Client: The target is a ribosome-associated protein from the Terrabacteria group, and the binder is a nanobody.

Target sequence: MTETNAPDAQPLPIRDESIRLGQALKLASLVDDGAMARDVVTDGLVTVNGAVETRRGAQLHDGDVVEFAGEAFVVQAEQA

Starting nanobody: QWQLVESGGGLVQAGGSLRLSCTASGFTVSRHANAWYRQTAGNEREWVAFIITGGSTFYAKSVKGRFTISRDNAKNTVYLQMNSLKPEDTAVYYCATFVLHDDGRSSDIYWGQGTPVTVSS

Here is the predicted structure of the unmutated complex.
Amino acid sequence: MTETNAPDAQPLPIRDESIRLGQALKLASLVDDGAMARDVVTDGLVTVNGAVETRRGAQLHDGDVVEFAGEAFVVQAEQA
Amino acid sequence: QWQLVESGGGLVQAGGSLRLSCTASGFTVSRHANAWYRQTAGNEREWVAFIITGGSTFYAKSVKGRFTISRDNAKNTVYLQMNSLKPEDTAVYYCATFVLHDDGRSSDIYWGQGTPVTVSS
Repeated sequence: MTETNAPDAQPLPIRDESIRLGQALKLASLVDDGAMARDVVTDGLVTVNGAVETRRGAQLHDGDVVEFAGEAFVVQAEQA
Repeated sequence: QWQLVESGGGLVQAGGSLRLSCTASGFTVSRHANAWYRQTAGNEREWVAFIITGGSTFYAKSVKGRFTISRDNAKNTVYLQMNSLKPEDTAVYYCATFVLHDDGRSSDIYWGQGTPVTVSS
């Protein structure tokens, strides 16, 4: 994997082992609310690990990289 | 061949207004999500506004209330109306179209060439 042509992913720490995509987008402050999360995901504006994800309920796990609007975050499942 | 061409950029004093246009050829803008991004020197492109296929609009917090994205389907054109401009709005503005492929697992982003906007104090 190379970062030469992609934005640096910011860490998104979560307490559980997974988080739903729509929740992650809100937690990262990339969307204002659940309606925006649904709309931008459904229209194919969000990628997970380089592939478009159209389900806002898709589960994200440690190491998953999400990109939206030129911003990127990587899910970090923090150890308790 | 699909193309996006921006226009309307220029020099404007703080507090002023500009309207950017993004005209598409080779495809119909209303069948896709469209966006405006901007980029300042030394930084990554940042999102400014989206208009999705259903017509809903979304804005970055830094521009909400001052900028408006819209479409004119008869002209196949996406607009960005920028009011109450500030020096920090100085950037190259790019329009973008997001094309979701039939498999639902990939998309392309088509970019325009960019139109520079300078807001002086």

Where do they meet?

Consultant: The site covers a helical stretch of the target bearing Met36, Asp39 and Asp43, loop residues including Leu45 and Val52, and Phe68 on a strand. Numbering is sequential along each chain, not by an antibody scheme. All structures and outcomes here are computed, and none has been checked by experiment.

Client: In the nanobody's CDR1, Ala33 rests against target Leu45. What does Ala33→Tyr do?

Consultant: Computed binding goes down sharply, and the design has no reliable pose. A space that suits a methyl group probably cannot hold a ring.

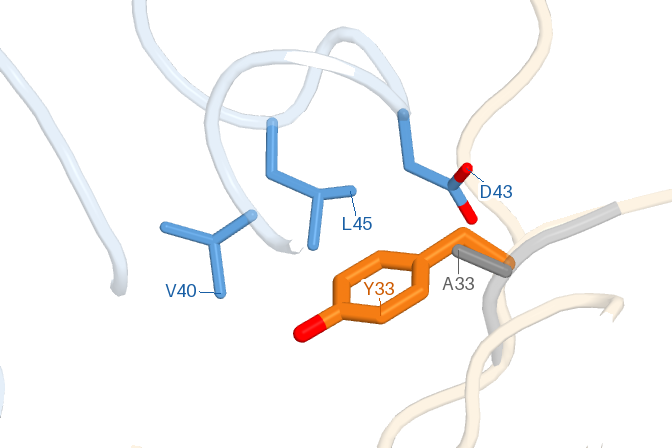
Ala33→Tyr laid onto the earlier pose, with the old side chain gray, the new one orange, and target Val40, Asp43 and Leu45 blue. Throughout, dashed lines are the polar contacts of just the one model drawn; the text counts only contacts that most of the models share.

Client: Leu100 in CDR3 lies against target Val52 and Thr54. What about Leu100→Tyr?

Consultant: It scores below the start. Its placement is uncertain, so a poor fit for the longer, stiffer side chain is only a guess.

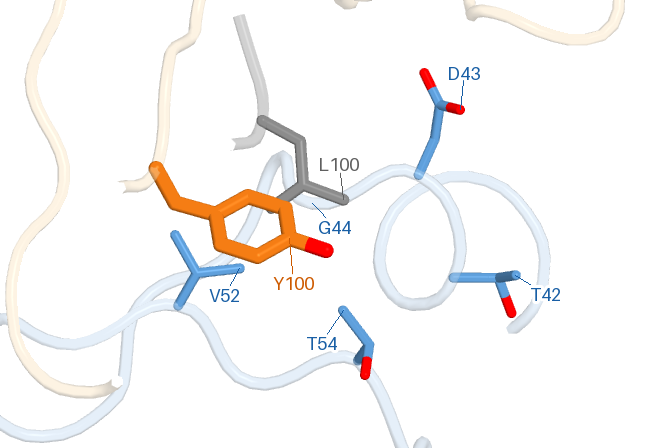
Leu100→Tyr near target Val52 and Thr54.

Client: Thr53 in CDR2 touches target Asp43 and hydrogen-bonds to it through backbone and side chain. And Thr53→Arg?

Consultant: Predicted binding is essentially unchanged, so the start remains the incumbent. Arginine keeps the backbone bond, forms a salt bridge with target Asp43 and bonds to the backbone of target Thr42. Those gains may merely offset losing threonine's side-chain bond and immobilizing a flexible residue.

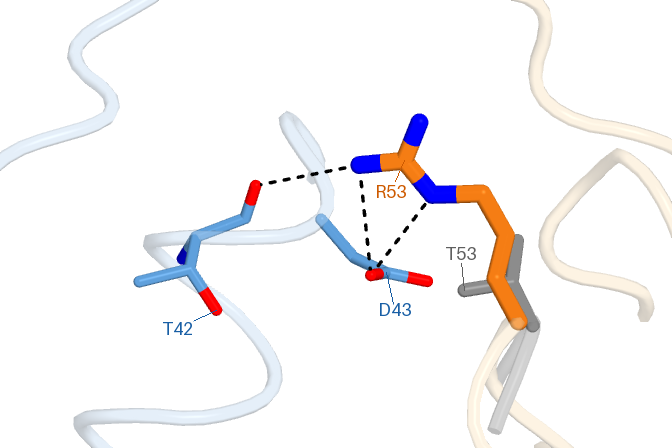
Thr53→Arg beside target Thr42 and Asp43.

Client: Phe98 in CDR3 leans on target Leu45. How does Phe98→Tyr fare?

Consultant: The predicted effect is positive, and this design becomes the incumbent. Tyrosine meets the same leucine, so the contacts do not explain the gain.

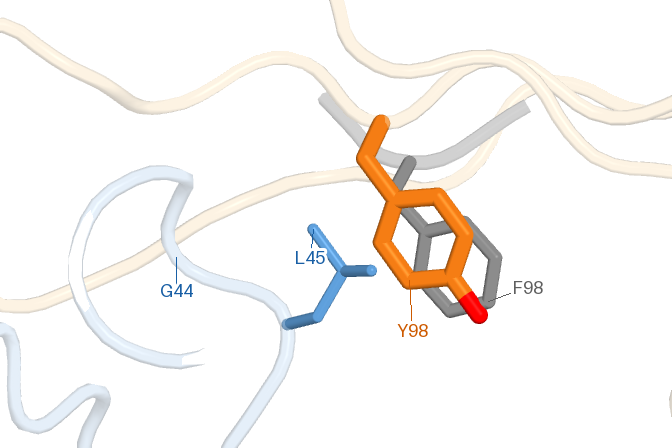
Phe98→Tyr beside target Gly44 and Leu45.

Client: Ile52 in CDR2 sits against target Asp39 and Asp43. What happens with Ile52→Ser?

Consultant: It scores about level with the incumbent and is not kept. Serine touches only target Asp39, while binder Phe50 trades target Phe68 and Ala69 for Asp39 and Val40. That rearrangement may compensate for the smaller side chain.

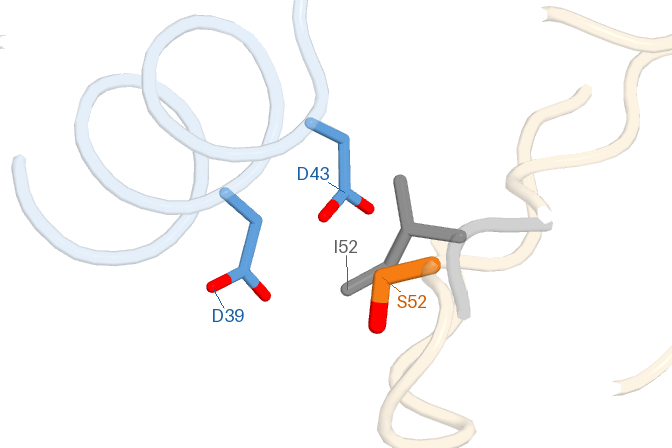
Ile52→Ser facing target Asp39 and Asp43.

Client: And Ile52→His, against those same aspartates?

Consultant: Predicted binding is greatly reduced, with no dependable pose. The rigid ring may not fit so close to the helix.

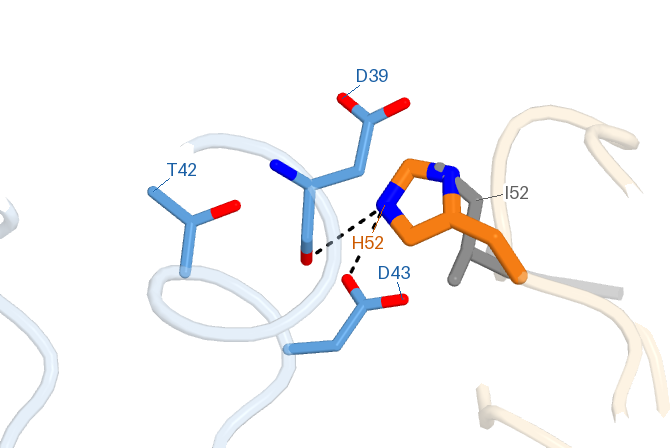
Ile52→His with target Asp39, Thr42 and Asp43.

Client: What about Ile52→Asn there?

Consultant: It scores far below the incumbent and also lacks a trustworthy pose. Since serine is tolerated, polarity alone seems an unlikely cause; the amide may be awkward to bury without well-placed partners.

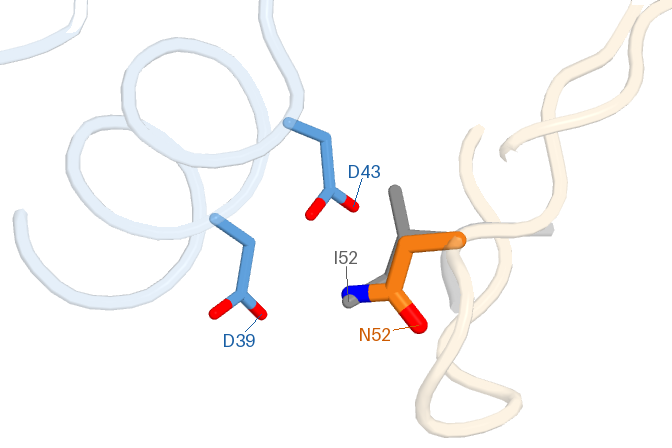
Ile52→Asn facing target Asp39 and Asp43.

Client: Phe58 in CDR2 contacts target Met36, Asp39 and Val40, while Gly104 in CDR3 grazes target Val52 and Thr54. What does Phe58→Tyr/Gly104→Val do?

Consultant: Computed binding goes up substantially, and both mutations carry forward. Tyr58 lies against target Met36 and Asp39 and hydrogen-bonds to the aspartate, which loses its bond to binder Ser56. Binder Tyr37 gains contact with target Ala69, and Val104 stays marginal. A hydroxyl meeting a carboxylate is a plausible reason, but neither mutation is tested alone.

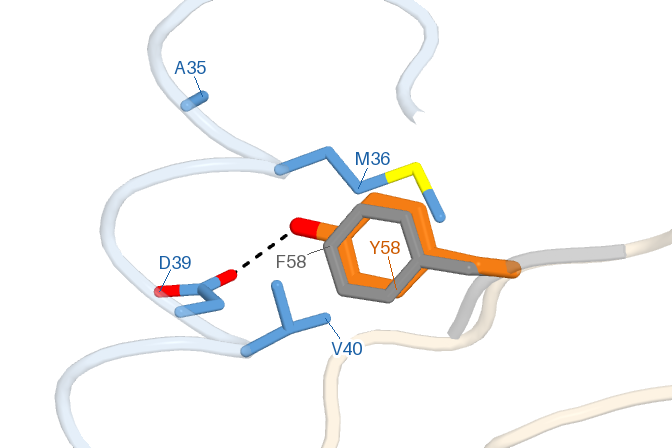
Phe58→Tyr with target Met36, Asp39 and Val40.

Client: Binder Ala33 now touches target Asp43 as well as Leu45. How about Ala33→Lys?

Consultant: The predicted effect is strongly negative, and no convincing pose emerges. Despite the nearby acid, lysine probably lacks room, as tyrosine seems to.

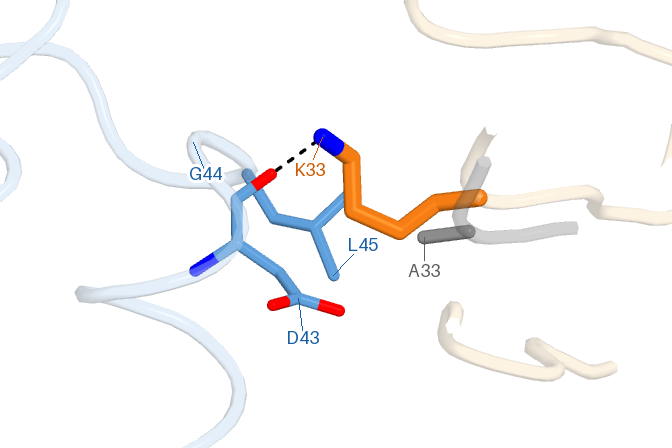
Ala33→Lys near target Asp43, Gly44 and Leu45.

Client: In CDR3, Ser107 brushes target Gly44 and Val52, and Asp108 has no lasting target contact. What of Ser107→Leu/Asp108→Ser?

Consultant: Predicted binding is reduced. Leu107 reaches target Leu45, and Ser108 stays unengaged. Binder Ala33 loses target Asp43, while binder Leu100 exchanges target Thr54 for Val52. The new packing may unsettle its neighbors, though either mutation could be responsible.

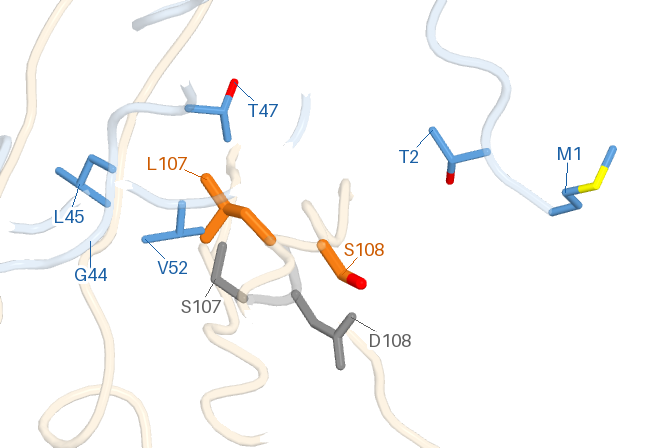
Ser107→Leu/Asp108→Ser near target Gly44, Leu45 and Val52.

Client: Binder Tyr58 contacts target Met36 and bonds to Asp39, while binder Asp108 still has no steady partner. And Tyr58→Leu/Asp108→Gly?

Consultant: Computed binding goes down steeply. Leu58 touches target Met36 and Phe68 but not Asp39, and Gly108 makes no steady contact. Binder Tyr37 loses target Ala69, and binder Lys64 loses its salt bridge to target Asp32. Removing the tyrosine is the likelier cause, but glycine could also loosen CDR3.

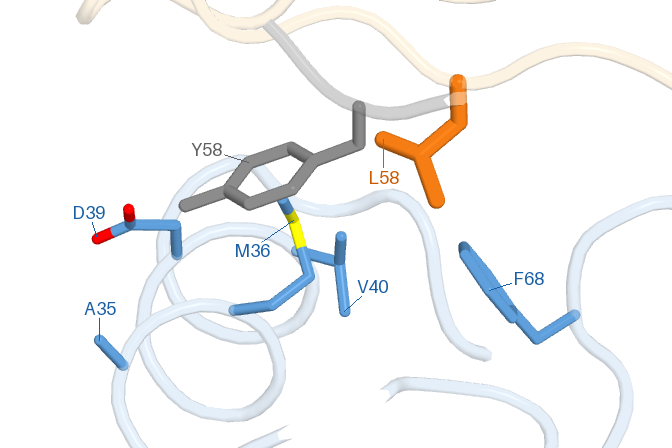
Tyr58→Leu with target Met36, Asp39 and Phe68.

Client: Back at binder Ser107, which skims target Gly44 and Val52, what does Ser107→Arg do?

Consultant: The design scores above the incumbent and replaces it. Arginine hydrogen-bonds to the backbone of target Gly44 and Leu45 and rests on target Val52, which binder Leu100 now also contacts. Its hydrogen-bond donors probably suit the loop's exposed carbonyls.

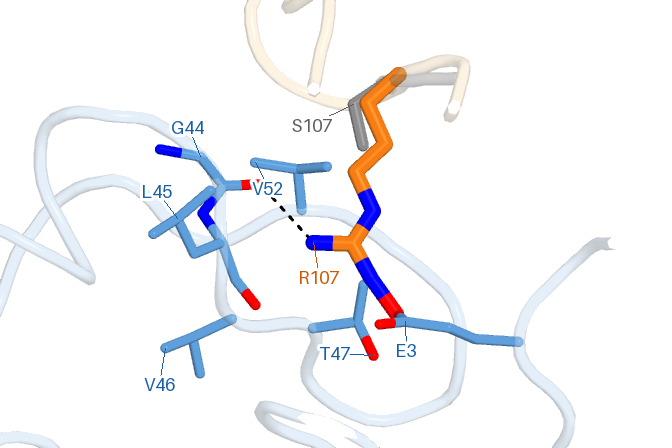
Ser107→Arg beside target Gly44, Leu45 and Val52.

Client: With binder Tyr58 on target Met36 and Asp39, and binder Tyr98 on target Leu45, how does Tyr58→Phe/Tyr98→Ile fare?

Consultant: Predicted binding is much reduced. Phe58 touches target Met36, Asp39 and Val40 without the hydrogen bond. Ile98 still meets target Leu45, but binder Ala33 loses both that residue and target Asp43. The missing hydroxyl at 58 and the missing ring at 98 may both matter.

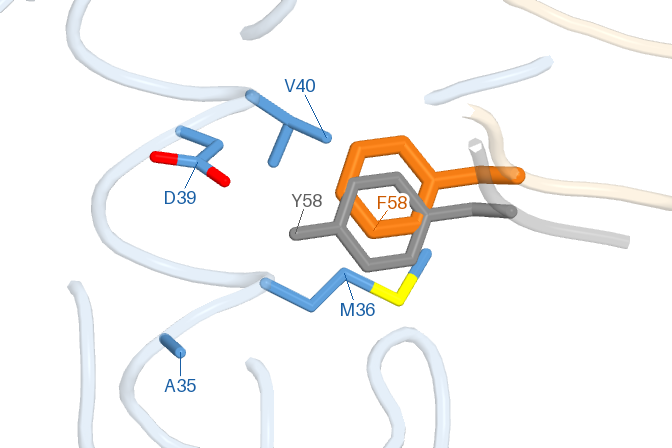
Tyr58→Phe with target Met36, Asp39 and Val40.

Client: Binder Arg107 bonds to the backbone of target Gly44 and Leu45 and touches Val52. What about Arg107→Asn?

Consultant: The predicted effect is roughly neutral, and arginine stays. Asparagine retains the bond to target Gly44 and the contact with Val52, suggesting that a positive charge is unnecessary.

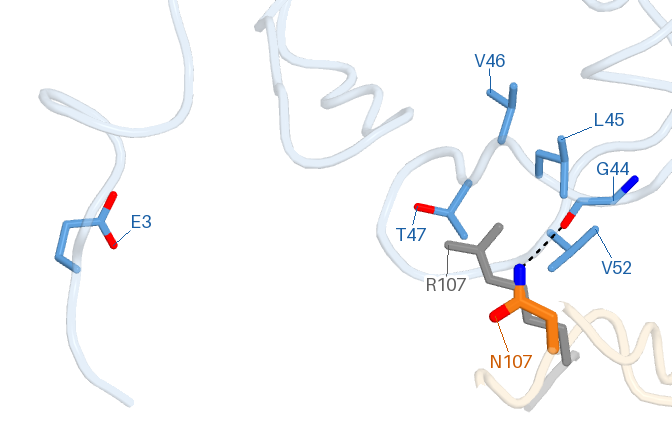
Arg107→Asn beside target Gly44, Leu45 and Val52.

Client: What does Tyr58→Leu do alone, replacing the ring that meets target Met36 and Asp39?

Consultant: It scores far below the incumbent. Leucine again touches target Met36 and Phe68 and gives up Asp39. This mutation suffices for a large loss, probably because it removes both ring packing and the hydrogen bond.

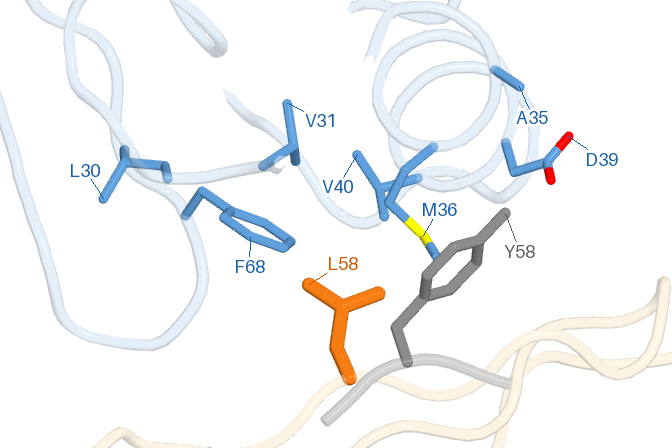
Tyr58→Leu among target Met36, Asp39, Val40 and Phe68.

Client: And Tyr98→Leu, where the binder's ring covers target Leu45?

Consultant: Computed binding goes down. Leucine keeps that contact, while binder Ala33 loses target Asp43 and binder Ser56 regains its bond to target Asp39. A broad ring may seat this region better than a branched aliphatic side chain.

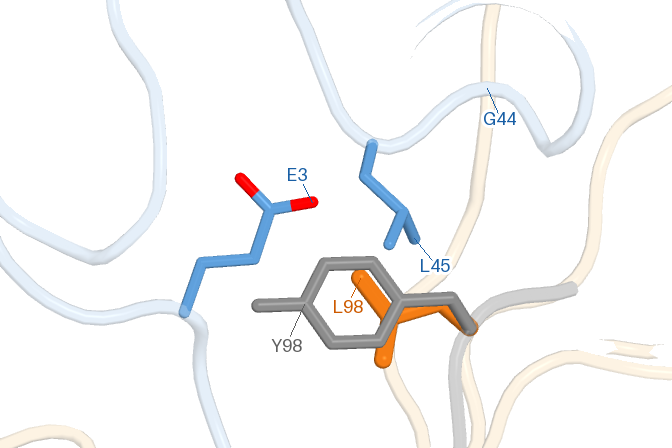
Tyr98→Leu near target Gly44 and Leu45.

Client: How about Arg107→Lys, given arginine's contacts with target Gly44, Leu45 and Val52?

Consultant: The predicted effect is negative. Lysine keeps the charge and touches target Val52, but makes neither backbone bond. Together with the asparagine design, this suggests that hydrogen bonding is what counts here.

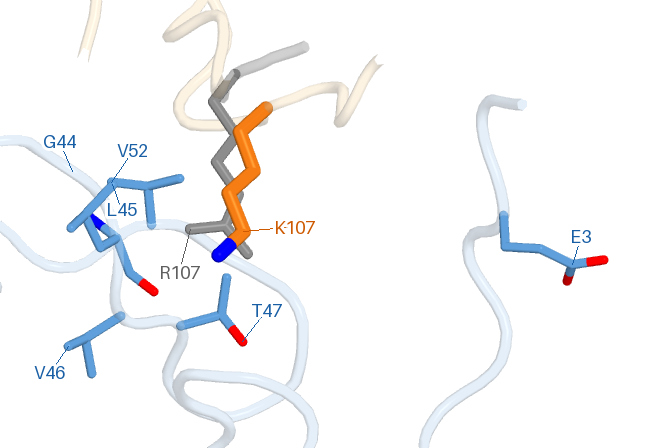
Arg107→Lys beside target Gly44, Leu45 and Val52.

Client: Which design is best overall?

Consultant: The one carrying Phe58→Tyr/Phe98→Tyr/Gly104→Val/Ser107→Arg. It scores far above the start, and its interface is predicted with confidence.

Its sequence: QWQLVESGGGLVQAGGSLRLSCTASGFTVSRHANAWYRQTAGNEREWVAFIITGGSTYYAKSVKGRFTISRDNAKNTVYLQMNSLKPEDTAVYYCATYVLHDDVRSRDIYWGQGTPVTVSS

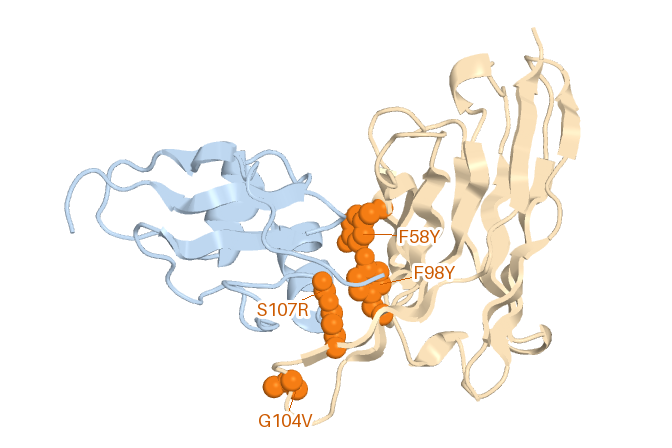
The whole final complex, with the target pale blue, the binder pale orange and the side chains that differ from the start as orange spheres.

Client: So what does this target want from a binder?

Consultant: The predictions favor tyrosine at binder position 58, lying on target Met36 and bonding to Asp39, although its advantage over phenylalanine is never isolated and the role of binder Val104 is unresolved. They favor another tyrosine at 98, over target Leu45, and a donor at 107, arginine or asparagine, that reaches the backbone of target Gly44.

Around these, the binder does well with a small alanine at 33 and leucine at 100, and it accepts isoleucine or serine at 52 and threonine or arginine at 53. Binder Trp47, Phe50, Lys64 and Arg105 also make contacts but are never varied. The predictions argue against bulk at 33, histidine or asparagine at 52, leucine at 58 or 98, tyrosine at 100 and lysine at 107. Although the site is acidic, they favor close fit and well-placed hydrogen bonds over positive charge alone.